Biochemist: The starting design is a 68-residue minibinder: HLSPEEREFLERLLGAIVQFAREFYATPEEYQEVVDAMVEAANQGASREEIKRRVNARMNEILRRQAQ

Its target is a bacterial OsmC family peroxiredoxin: MAVRARSQGHLKSRVYSRNFSFEIGQPASFEEKDKYPSAMEYLLGALAGSLSTAFSTECAKDNLDVDDIEISLSGSLHNILAHLGMEEGDPSLSVIELKCFASTFDDEDKVREVWDRSVSRFPIAATLSKAVDLNITLALG

In silico complex, binder last:
């Protein structure tokens, strides 16, 4: 696995992965509509997409029908002012809140077992859980 | 009456609050909440460290609310 990034000016970079590329940055003003996600949004999106795909795929392997999978995430920092350069401190993510909603007519206990497997066996969630409190909930309808 | 040093500190902190609002997509109301926390603490004579602590706490509260 390899990627390269090149700066493309103030607040923007382009990342290259195999034959793909994408822009990453942050908004230049309050009124500016963003043309690309921030680095934090890409990180949270990778976690959400990994879990959504893993959950769907692992349910299918066990012949469980799960519909309308939707994952939302947010993250908090230990010390936001440290990140912003106003003091010394830990600028890292402290907590990620993750909520997964899905619908099933199958046995909910079995579906929750597959969800737990999807969280523990996949690299992004497993890696982040070593450094960040992942507060994970699954709501089945 | 603010000393030149106190004014400089508050201006730098306001700049950080602007950066927070931009980077974390704060609404105008959320931005104002953080500014109000700074101003209220300053008007009460709080130390620089206490002002920063109150600003940090309000920013964290906003991030938690955005998750809901």

How does the binder sit?

Structural biologist: Its helices 1 and 3 gather around the target's hydrophobic Ile80, Leu81, Leu84 and Met86. Binder Tyr25, in a loop, reaches target Pro27, Asp34 and Glu41, while the end of helix 3 meets a target strand at Ser74. All structures and binding effects here are computed rather than measured, so they may be mistaken.

Biochemist: What happens in the first trial, with F20M, E23F, Y25A and N60K?

Structural biologist: It ranks far worse than the start, our initial template, and gives no reliable pose. Phe23 and Ala25 cannot make the old side-chain hydrogen bonds to target His83 and Asp34, which may contribute.

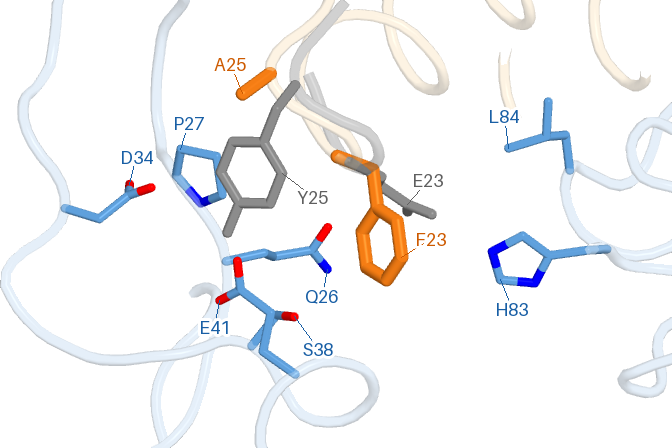
E23F and Y25A, overlaid on the earlier pose near target Asp34 and His83, with old side chains gray, new ones orange and target residues blue. Each close-up shows one of several predicted models, with close polar atoms joined by dashes; only those that persist from model to model count as bonds in the text.

Biochemist: What about L13I and M59L?

Structural biologist: The pair is predicted to weaken binding. In helix 1, residue 13 keeps target Met86 but loses Leu81. In helix 3, residue 59 keeps target Ile80 but loses Leu81 and Leu84. Shape seems to matter here as well as hydrophobicity.

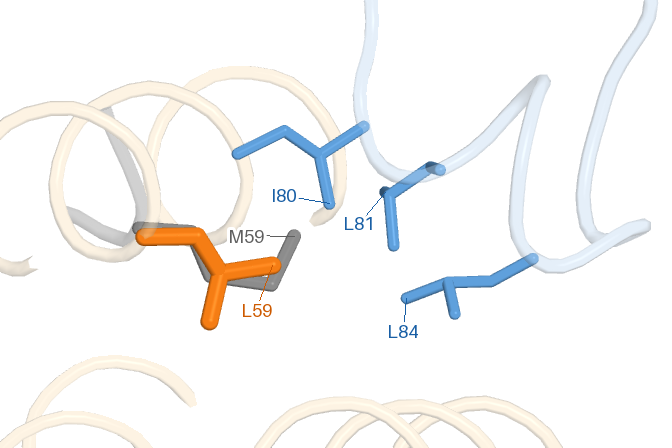
M59L beside target Ile80, Leu81 and Leu84.

Biochemist: And R64L, in helix 3?

Structural biologist: That is predicted to strengthen binding, and it becomes the template. Arginine only grazes target Ser76, whereas leucine rests against Gly75 and Ser76 and its backbone hydrogen-bonds to Ser74. A compact nonpolar side chain may let the helix settle against the strand.

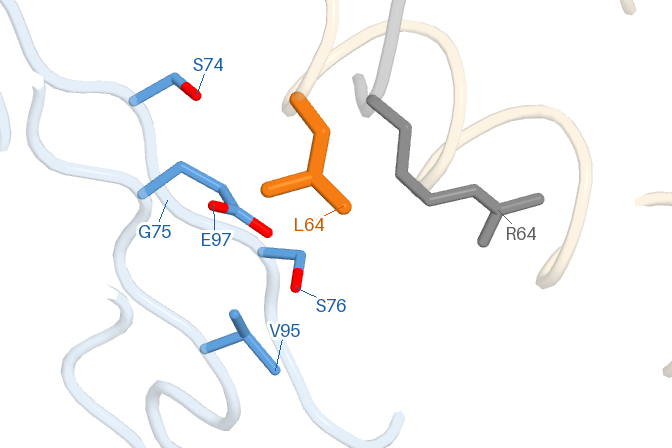
R64L beside target Ser74, Gly75 and Ser76.

Biochemist: How do Y25F and L63Y fare?

Structural biologist: They underperform badly in silico. Residue 25 trades target Pro27 for Asp34 and Glu41, with no hydroxyl to offer those acids. Residue 63 leaves target Ile80 for Gly75 and Ser76, and binder Leu64 loses its backbone hydrogen bond. Either change could be responsible.

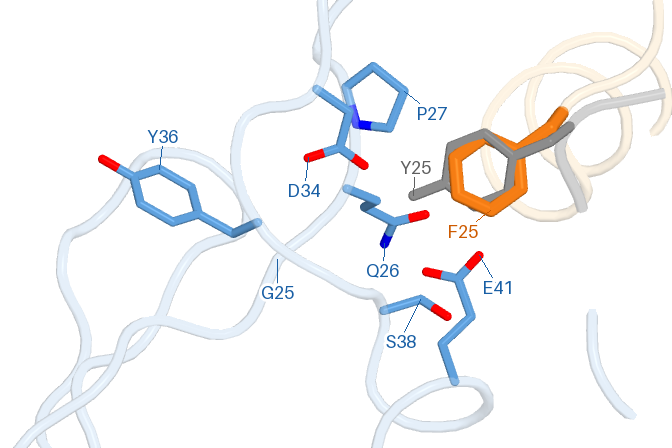
Y25F near target Pro27, Asp34 and Glu41.

Biochemist: What comes of R12V, L13F, E23Y and A67L?

Structural biologist: Together they are predicted to diminish binding sharply. Residues 12 and 13 keep their partners, and Leu67 adds target Lys99. Tyr23, however, lies against target Gln26 and lacks glutamate's hydrogen bond to His83, one possible cost.

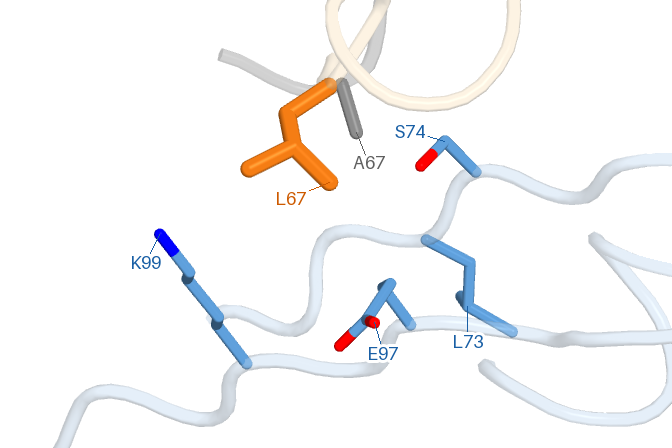
A67L near target Leu73, Ser74 and Lys99.

Biochemist: And L63M alone?

Structural biologist: It ranks about the same, so the template keeps leucine. Methionine preserves the contact with target Ile80 and adds Ser76, suggesting that either aliphatic side chain serves.

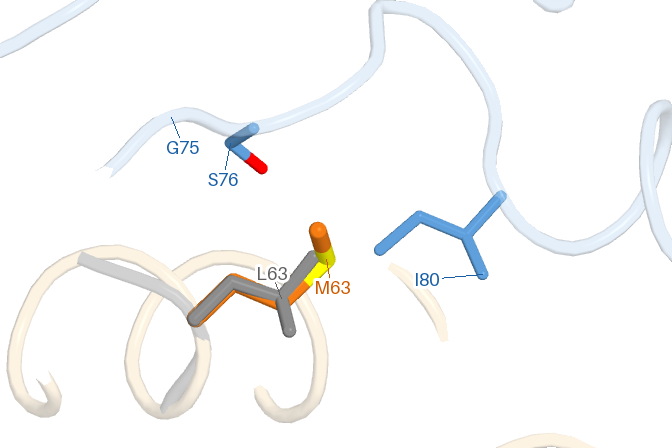
L63M beside target Ser76 and Ile80.

Biochemist: What do L13F, K52N, N56D and L63Q do?

Structural biologist: That variant ranks worse. Residues 13 and 63 retain their contacts, but binder Lys52's salt bridge to target Glu87 becomes a hydrogen bond. Asp56 loses asparagine's hydrogen bonds to target Asn79 and the Ile80 backbone, plausibly because its carboxylate has no donor.

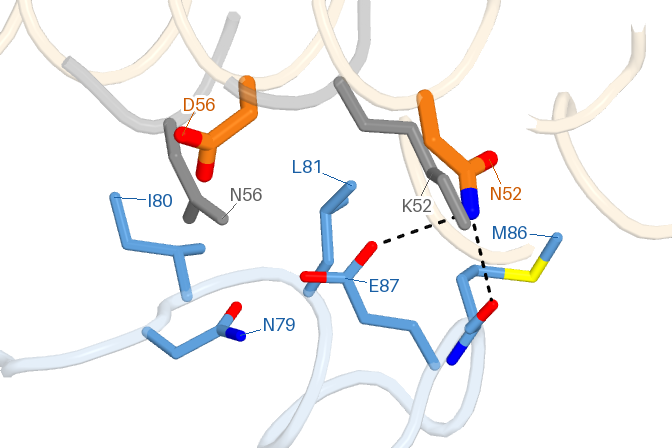
N56D and K52N near target Asn79, Ile80 and Glu87.

Biochemist: And L13I, Y25K, K52E and L63Y?

Structural biologist: They are predicted to weaken binding greatly. There is no dependable pose to interpret, though Glu52 would put a negative charge where lysine pairs with target Glu87.

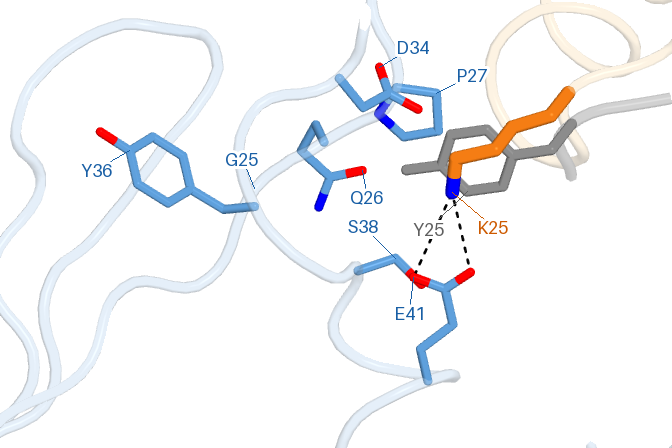
Y25K with target Pro27, Asp34 and Glu41.

Biochemist: How does L64E compare with the template?

Structural biologist: It underperforms in silico. Glutamate makes no lasting target contact, giving up leucine's packing against Gly75 and Ser76 and the backbone bond to Ser74. Since arginine also trails leucine, this spot appears to prefer a nonpolar residue to either charge.

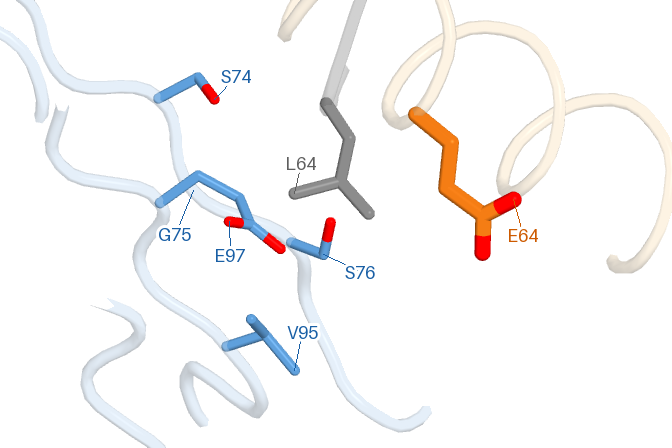
L64E near target Ser74, Gly75 and Ser76.

Biochemist: What about F20L, in helix 1?

Structural biologist: This single change ranks far worse. Leucine still touches target Ile80 and even adds Leu84, but binder Ala16 loses target Leu84, and binder Met59 loses target Leu81. The phenyl ring may support the surrounding packing, although the contacts hardly explain so large a drop.

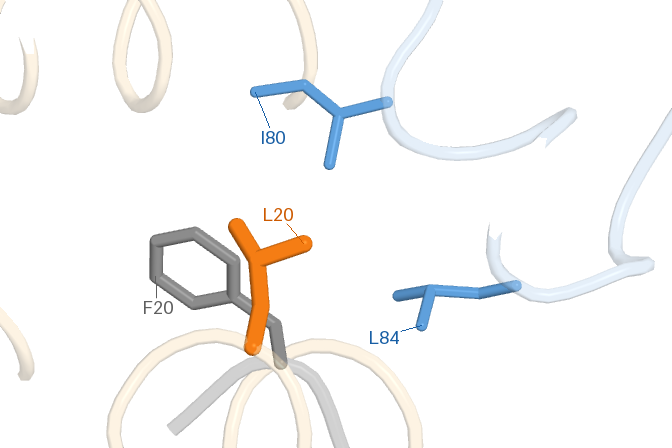
F20L beside target Ile80 and Leu84.

Biochemist: And F20W with F24T?

Structural biologist: These are predicted to diminish binding substantially. Tryptophan only brushes target Ile80, and Thr24 loses phenylalanine's contact with target His83. The larger ring may fit poorly and threonine may be too short, but this trial cannot separate them.

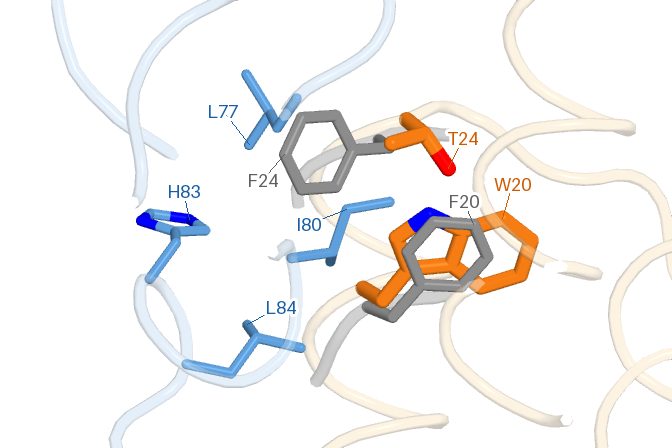
F20W and F24T near target Ile80, His83 and Leu84.

Biochemist: What happens with N60Q and A67G?

Structural biologist: The pair is predicted to boost binding, and both enter the template. Gln60 keeps asparagine's hydrogen bond to the target's Leu77 backbone and adds the His78 backbone, perhaps through its longer reach. Its own backbone bonds to target Ser76. Gly67 largely gives up alanine's packing against target Leu73 and Ser74. Neither change is tested alone, so the credit stays open.

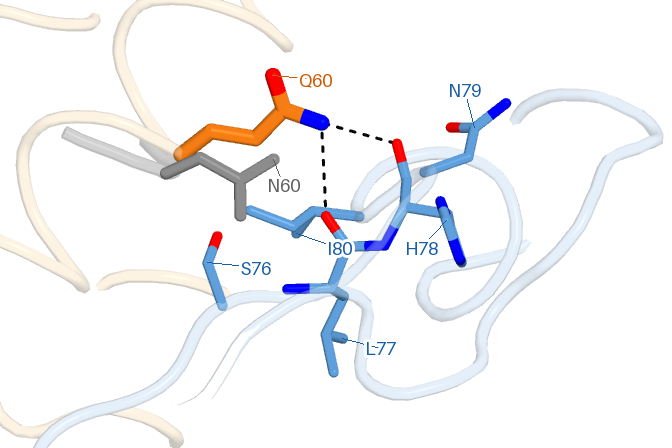
N60Q beside target Ser76, Leu77 and His78.

Biochemist: How about R12V and L13F on that template?

Structural biologist: They rank worse. Both still touch target Met86, and residue 13 keeps target Leu81. Elsewhere, binder Lys52 loses its salt bridge to target Glu87, so the cost may be indirect.

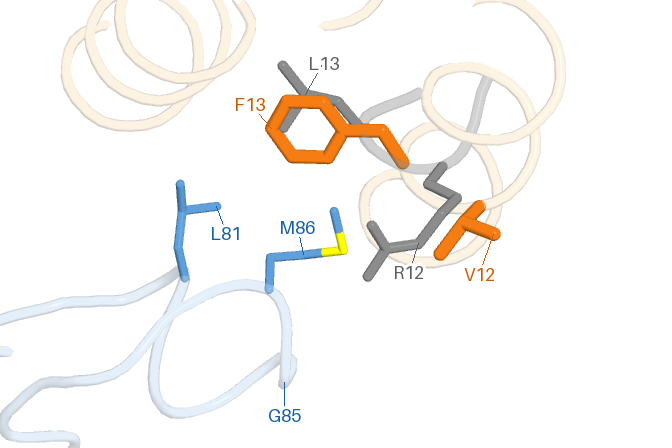
L13F and R12V near target Leu81 and Met86.

Biochemist: And Q19R?

Structural biologist: Predicted binding is essentially unchanged, and glutamine stays. Both side chains lie against target Leu84. Arginine adds a hydrogen bond to its backbone, with no evident benefit.

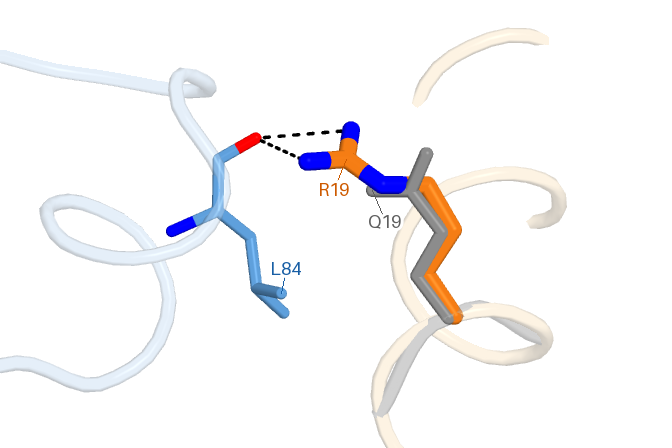
Q19R beside target Leu84.

Biochemist: What of L13T, Q19L, Y25F and M59H?

Structural biologist: This set underperforms severely in silico, with no trustworthy placement. Thr13 and His59 would bring polar groups to the target's hydrophobic patch around Leu81, and Phe25 removes a hydroxyl near its acids, but the cause is uncertain.

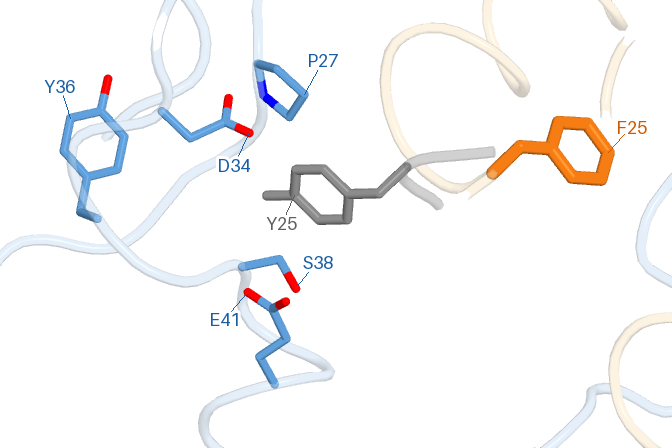
Y25F, overlaid on the earlier pose near target Pro27, Asp34 and Glu41.

Biochemist: What does E23T do?

Structural biologist: It is predicted to weaken binding markedly. Glutamate lies against target Gln26 and His83 and hydrogen-bonds to the histidine, which threonine scarcely reaches. A short, branched side chain probably cannot span the gap.

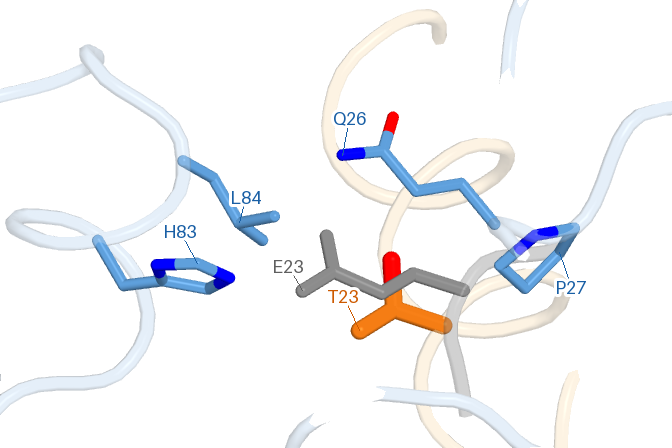
E23T near target Gln26 and His83.

Biochemist: And E23R, Y25R, E30D and A37V?

Structural biologist: This variant outperforms the template in silico, and all four changes are kept. Arg23 preserves the target Gln26 contact and His83 hydrogen bond and adds Leu84, suggesting that reach and hydrogen bonding matter more than charge. Where tyrosine simply rests against target Asp34 and Glu41, Arg25 forms salt bridges with them and bonds to the target's Tyr36 backbone. Residues 30 and 37, in helix 2, have no stable target contact before or after. The arginines are the likelier explanation, though nothing isolates them.

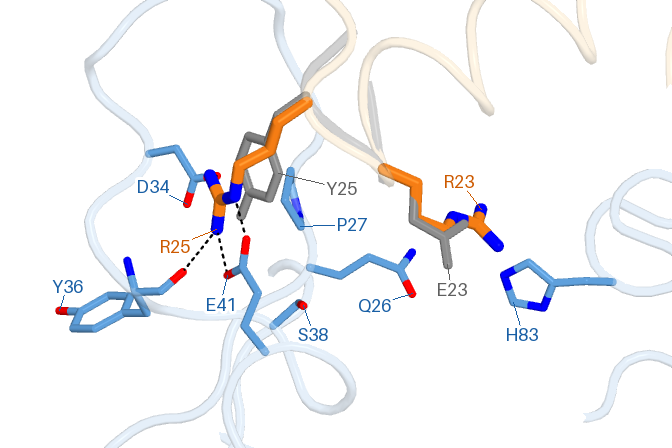
Y25R and E23R among target Gln26, Asp34, Tyr36, Glu41 and His83.

Biochemist: Which design is best overall?

Structural biologist: The one carrying E23R, Y25R, E30D, A37V, N60Q, R64L and A67G. It ranks far better than the start, and its interface is predicted with confidence: HLSPEEREFLERLLGAIVQFARRFRATPEDYQEVVDVMVEAANQGASREEIKRRVNARMQEILLRQGQ

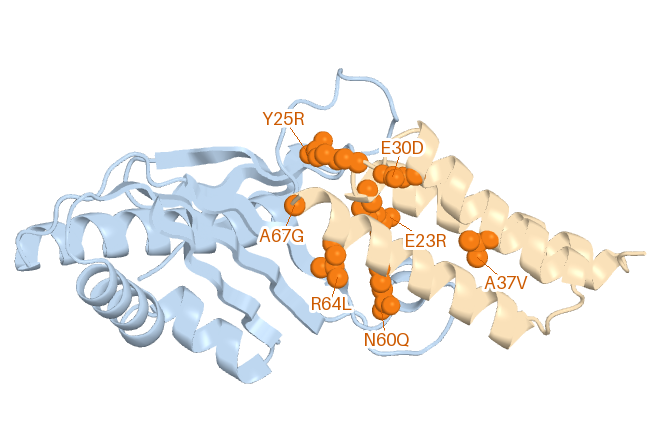
The final complex, with the target pale blue, the binder pale orange and side chains that differ from the start as orange spheres.

Biochemist: So what does this target want from a binder?

Structural biologist: The predictions favor well-fitted nonpolar side chains around target Ile80, Leu81, Leu84 and Met86. The binder supplies Leu13, Ala16, Met59, leucine or methionine at 63, and notably Phe20. They also favor leucine at 64 against the target strand.

Around that core, the favored design has long polar side chains: Arg23 reaching target His83, Arg25 pairing with target Asp34 and Glu41, and Lys52 with target Glu87. The binder's amides at 56 and 60 bond to the target backbone.

Single changes argue against shortening residue 23 to threonine, replacing Phe20 with leucine, or putting a charge at 64. Less directly, combined changes discourage replacing Leu13, removing the positive charge at 52, or placing tyrosine at 63.